The target was a DUF4326 domain-containing protein from Stappiaceae.

Target sequence: MTPKRIQMTRNKPWRCEAPEAVKVDRSTKWGNPFRIGDDMPGAPGVPMDAEDVCQCFELLTIPTLPVHELTDKDLACWCAPGAPCHADVLLKYANRCAGQSSADGEM

Starting binder: MPRFPGIDAEALRMRTIRAITVLLNTERPPEPEMLRGIPEELAAVVRRFVRKWKPRISAHLARMRQ

Computed backbone of the complex, before any changes:
């Protein structure tokens, strides 16, 4: 089963459905510190949109996180299904080496 | 364990921010020395990011100088 993003809702206790899912919202170390409308790093006065904050998360936050702790884990966040979300970035990097051949030996 | 073992995570973050800042504010194309100390996987992402954003930022800053 491929790890997936799970939407957190107040109507349904997602923990009962996915007890091993890890929260990656802003209350945790996995949260995206970049906010829509904030200035792009290194470019004052240039606001970020939803895709930009995910790209900044990938560039500036992912390298500092122990993403291997999230390998094969479903990730829970508040973002709507289909919306750009940093949880998708976490899924990408936590699982990139599973079932892939790499001559570079990157982990 | 951090994604890039053997590199202090805080130092890598600061190097990456500084590299982005330099590359967004220079007329020079990305050169290896501007990305020194950044693992190649991450450097490739930095180059793609800067290529996308540099013309947008330059146009924005030019408007603000009027």

All structures and binding effects here were predicted, not measured, and may be mistaken.

## Mutant M1S

Replacing the binder's first residue, M1S, raised predicted affinity. The starting design could not be placed on the target with confidence, whereas the mutant could, with S1 hydrogen bonded to the backbone of target P63. A small polar residue may have helped anchor the N-terminal loop, though there were no reliable methionine contacts for comparison. M1S became the baseline.

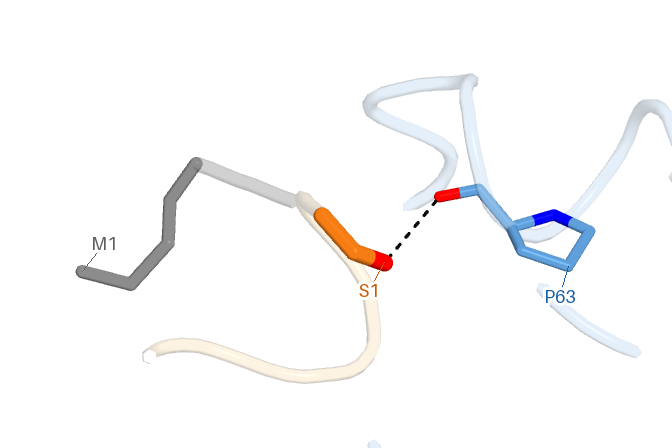
M1S beside target P63, with the old binder laid onto the new pose, the old side chain in gray, the new one in orange and the target in blue. Dashes in these pictures mark polar contacts in a single prediction; a bond that most other predictions lack is treated as absent in the text.

## Mutant L42A

L42A, in helix 2, ranked about level with the baseline. The leucine had rested against target L59, while the alanine made no lasting contact. Elsewhere, binder N25 gained a hydrogen bond to the backbone of target G42, and binder W53 traded its hydrogen bond to target D52 for packing and left target C56. The leucine's contact seemed dispensable, or its loss was offset. The replacement was not kept.

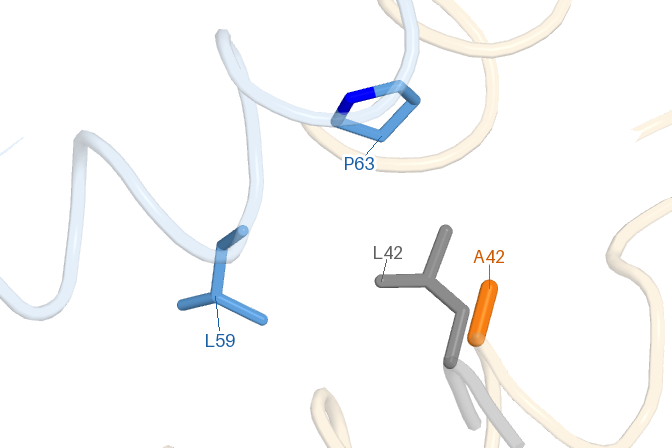
L42A with target L59 and P63.

## Mutant V45W

With V45W in helix 2, computed binding went down sharply. The valine had packed against target E58 and L59, and with tryptophan the model found no reliable placement for the binder. The helix probably lay too close to the target here to admit a large indole ring. V45 stayed.

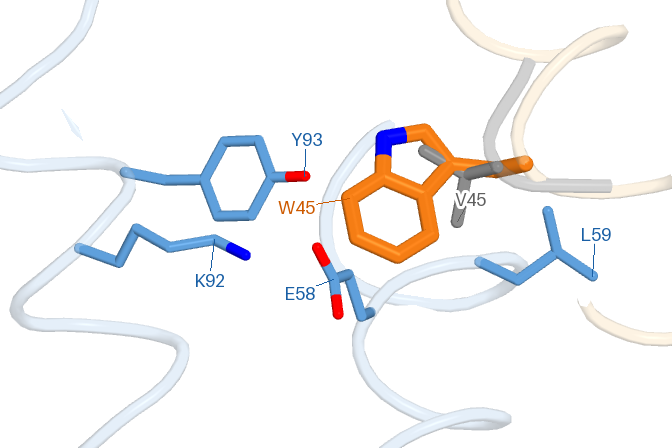
V45W with target E58, L59, K92 and Y93.

## Mutant I57K

Predicted affinity hardly moved with I57K, late in helix 2. The isoleucine had lain against A43 and V46 in a target loop, whereas the lysine only grazed target G42. Contacts also changed farther away: binder L12 met target P63, for example, and binder W53 left target C56. A charged side chain is an unlikely match for this nonpolar patch, so the neutral result suggested that isoleucine had offered little net benefit. The baseline was unchanged.

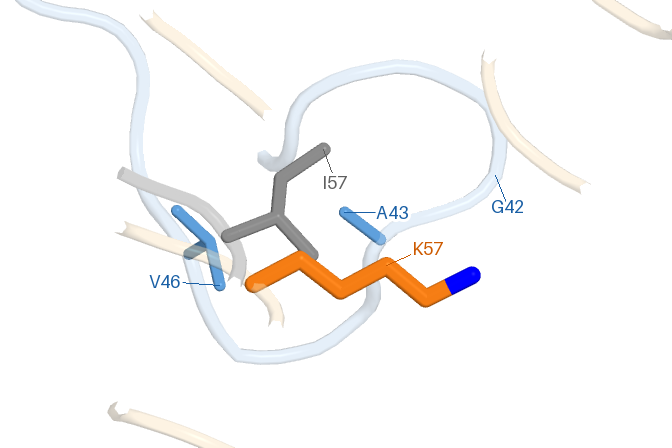
I57K with target G42, A43 and V46.

## Mutant T16A

The helix 1 replacement T16A was inferior by the score. Threonine had packed against target L60, but alanine only brushed L59 and L60. The shorter side chain presumably left these hydrophobic target residues less well covered, and T16 was retained.

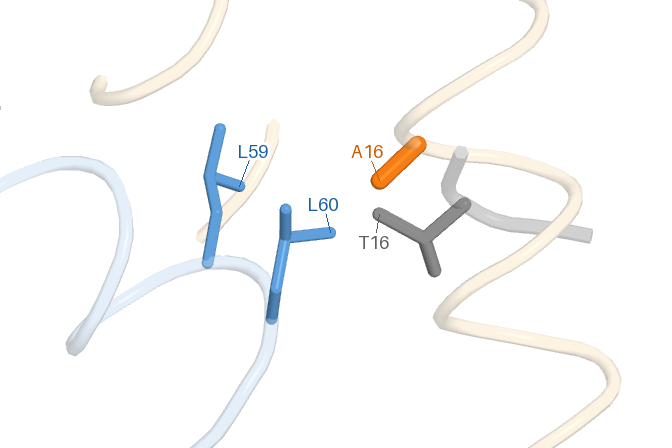
T16A with target L59 and L60.

## Mutant L42I

L42I, in helix 2, ranked worse than the baseline. The side chain's contact moved from target L59 to P63. In the binder's N-terminal loop, F4 gained target P63, but P2 lost target T64 and L65, and R3 lost target I62. Since alanine had been tolerated here, losing L59 alone was an unlikely cause. Isoleucine branches next to the backbone, and that shape may have disturbed the seating of the loop. L42 was kept.

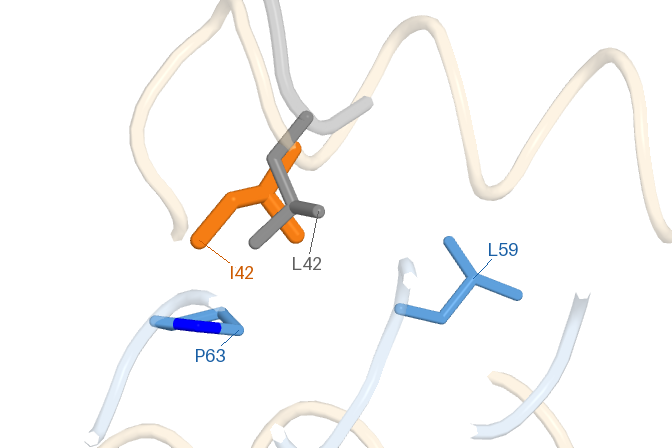
L42I with target L59 and P63.

## Mutant E41F

By the model, E41F in helix 2 made the design less likely to bind. The glutamate had formed a salt bridge with target R96, and the phenylalanine mutant had no dependable bound arrangement. Removing the negative charge opposite an arginine was the simplest explanation, although the added bulk could also have mattered. The baseline kept E41.

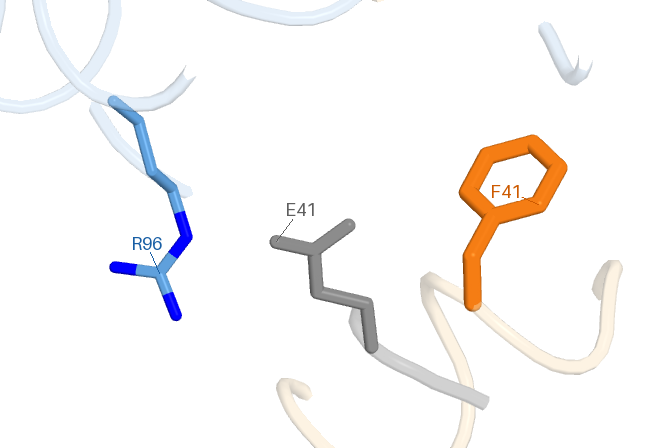
E41F with target R96.

## Mutant I57V

Predicted affinity rose greatly with I57V in helix 2. Valine touched the same target residues as isoleucine, A43 and V46. Elsewhere, binder N25 gained a hydrogen bond to the backbone of target G42, binder F49 moved from target C56 to E58, and binder W53 added packing against target Q55. Binder H60 lost a hydrogen bond to the backbone of target G45.

A smaller nonpolar side chain may have fitted the target loop more comfortably while preserving the packing that lysine gave up. The contacts did not fully explain so large a gain, however, and the N25 bond had also appeared in the neutral L42A mutant. I57V joined M1S in the baseline.

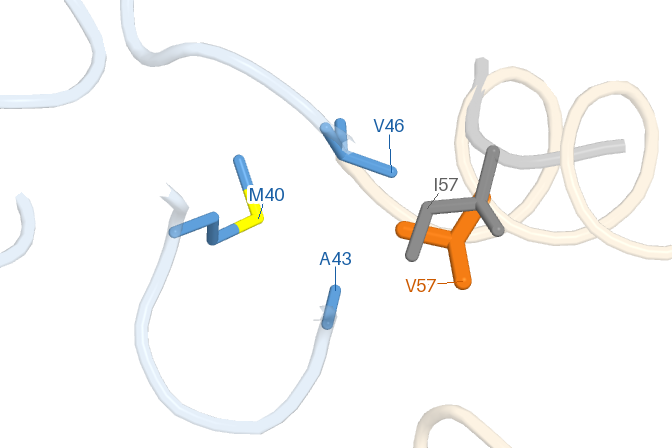
I57V with target M40, A43 and V46.

## Mutant I17T

I17T, in helix 1, left computed binding essentially unchanged. Isoleucine had sat against target L60, which the smaller, more polar threonine scarcely reached. Binder R56 lost its packing with target V46, while binder R48 was no longer close to the like charge of target K92. Less repulsion may have balanced less packing, or position 17 may simply have mattered little. The replacement was not carried forward.

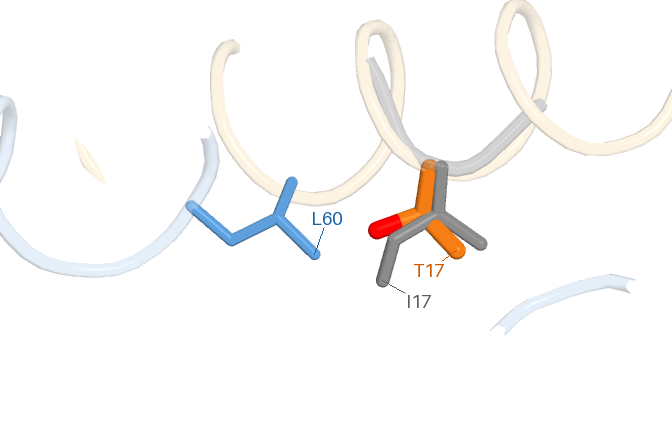
I17T with target L60.

## Mutant F49L

F49L, in the middle of helix 2, was far inferior by the score. Phenylalanine had spanned target Q55, E58 and L59, and leucine reached only Q55 and L59. One turn along the binder helix, W53 also lost its packing against those two residues. New contacts from binder T16 and I20 to target L59 did not compensate. The broad aromatic ring probably both covered the target helix and supported its own neighbor, and F49 remained.

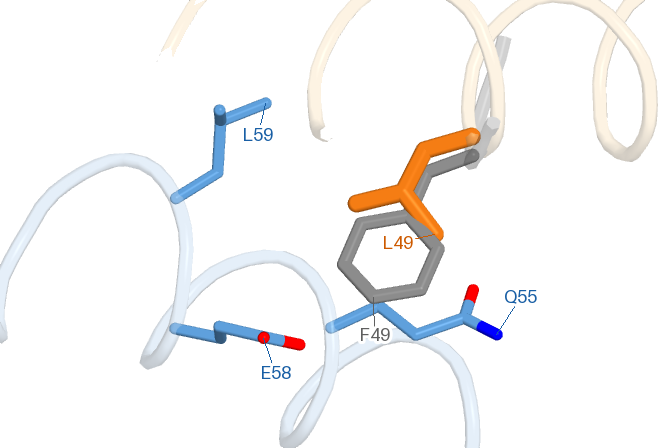
F49L with target Q55, E58 and L59.

## Mutant E41Y

With E41Y in helix 2, predicted affinity fell steeply. Tyrosine packed against target Y93 but gave up the salt bridge to target R96. Farther along the binder, R56 lost its salt bridge to target D49 and its contact with V46, although it gained a hydrogen bond to the backbone of target P47. Both aromatic replacements thus pointed to a need for negative charge at position 41, and the glutamate stayed.

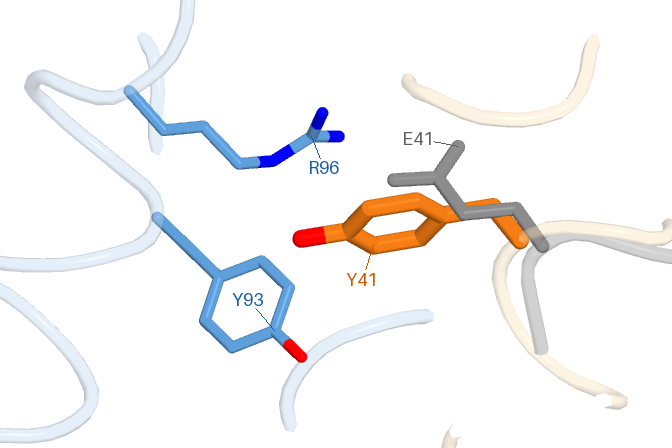
E41Y with target Y93 and R96.

## Mutant R56H

R56H, late in helix 2, ranked far worse. Arginine had formed salt bridges with target D49 and D52 while lying against V46, and histidine kept only the V46 contact. The binder also shifted as a whole, losing the S1 hydrogen bond and the contacts of its A9 and T16 with target T64 and L60, respectively. Histidine is shorter and mostly uncharged, so it probably could not hold the acidic pair that helped position the binder. R56 was retained.

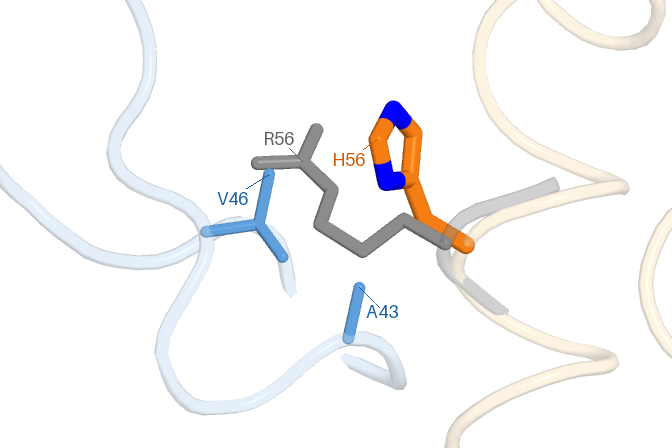
R56H with target A43 and V46, the old binder laid onto the new pose.

## Mutant W53N

The helix 2 replacement W53N made binding more likely, by the model. Tryptophan had packed against target M40, Q55, C56 and L59 and hydrogen bonded to D52 and Q55. Asparagine kept just the M40 contact and the D52 bond, and binder F49 lost target E58 and L59. Helix 1 gained contacts, however, with binder L12, T16 and L24 meeting target P63, L59 and M40, respectively.

Despite its wide reach, the indole may have held helix 1 away from the target, while a compact amide could still donate a hydrogen bond to the aspartate. W53N entered the baseline alongside M1S and I57V.

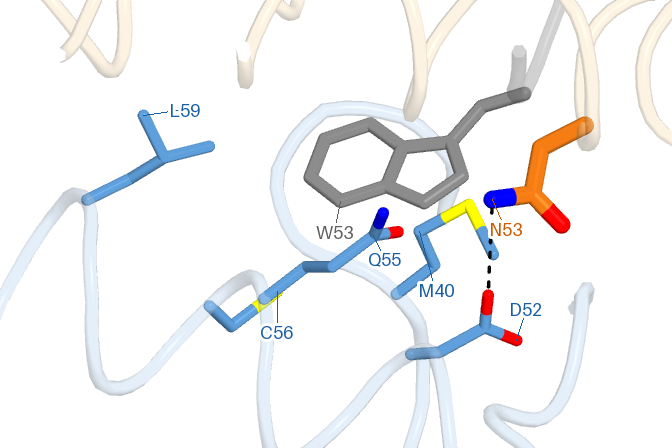
W53N with target M40, D52, Q55, C56 and L59.

## Mutant P2W

P2W, in the N-terminal loop, was neither superior nor inferior by the score. Proline had touched target P66, and tryptophan lay against target H68 instead. This edge of the interface apparently had room for a large ring, but exchanging one surface contact for another brought no advantage. P2 was kept.

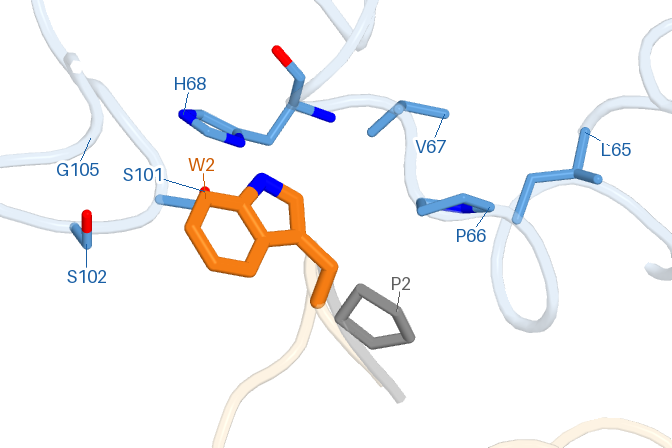
P2W with target L65, P66, V67 and H68 and residues near the target's C-terminus.

## Mutant R3V

Computed binding held steady with R3V in the N-terminal loop. Arginine had packed against target V67, Y93 and R96 and hydrogen bonded to the Y93 backbone, at the cost of bringing its positive charge near R96. Valine packed against target I62, P63, V67 and Y93 and made a backbone hydrogen bond with R96. Relief of repulsion and new nonpolar contacts may have balanced what was lost. The baseline kept R3.

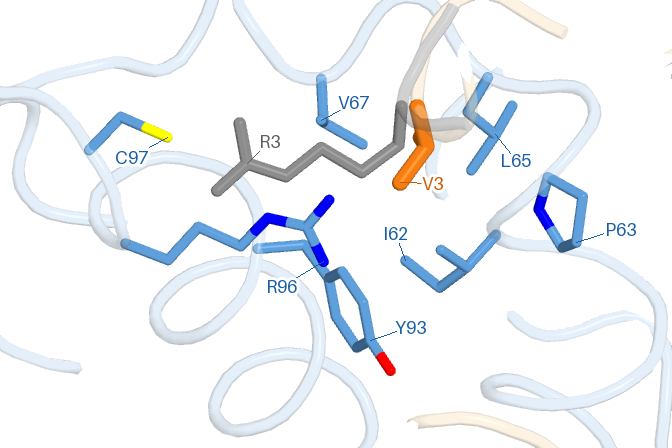
R3V with target I62, P63, L65, V67, Y93, R96 and C97.

## Mutant R13I

R13I, in helix 1, ranked about the same as the baseline. Both side chains lay against target L60. Isoleucine also reached target P63, as did binder A9 in this mutant. The nonpolar stem of arginine may already have supplied the packing that mattered here, and the replacement was not adopted.

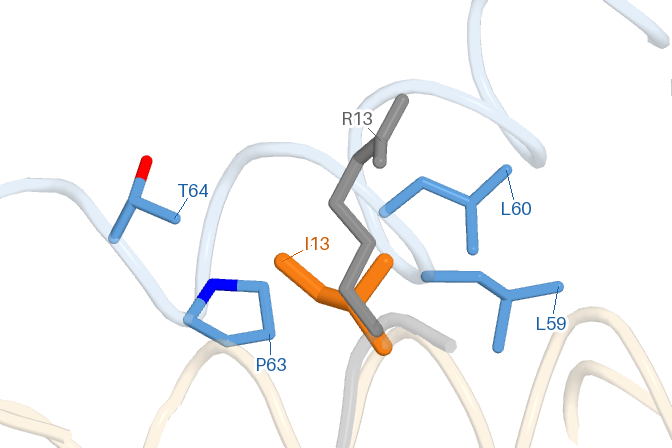
R13I with target L59, L60, P63 and T64.

## The best-ranked design

The best design combined M1S, W53N and I57V. It ranked far better than the start, and its interface was predicted with confidence.

Final binder: SPRFPGIDAEALRMRTIRAITVLLNTERPPEPEMLRGIPEELAAVVRRFVRKNKPRVSAHLARMRQ

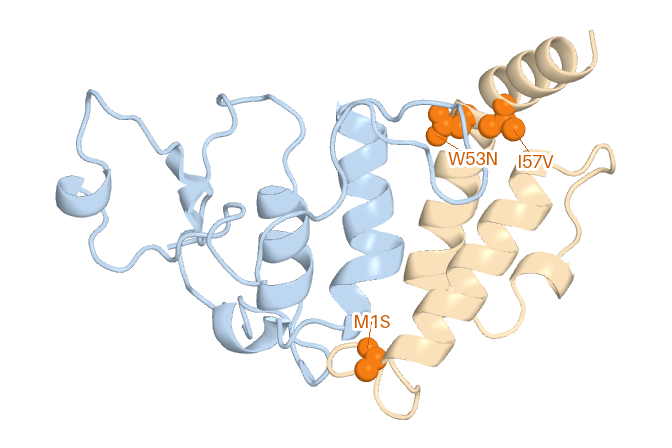
The whole final complex, with the target in pale blue, the binder in pale orange and the side chains that differ from the start as orange spheres.

## What the predictions favored

The predictions favored a helix 2 with complementary charges toward either end. Binder position 41 called for an acid: in the final design, E41 paired with target K92 and R96, and both aromatic replacements lowered predicted affinity. Position 56 called for a long, positively charged side chain facing target D49 and D52, a role that histidine did not fill.

Along that helix, size and shape appeared to matter more than the number of contacts. The model preferred a compact valine at 45 against target Q55, E58 and L59, an aromatic ring at 49, a small hydrogen-bonding residue at 53 beside target D52, and valine at 57 against target A43 and V46. Outside helix 2, it favored threonine over alanine at 16, covering target L59 and L60, and serine over methionine at 1, beside the backbone of target P63.

Binder positions 2, 3, 13 and 17 each tolerated the one replacement tried, and 42 tolerated alanine. The changes to avoid, by these predictions, were loss of charge at 41 or 56, a bulky ring at 45, isoleucine at 42, and smaller side chains at 16 or 49.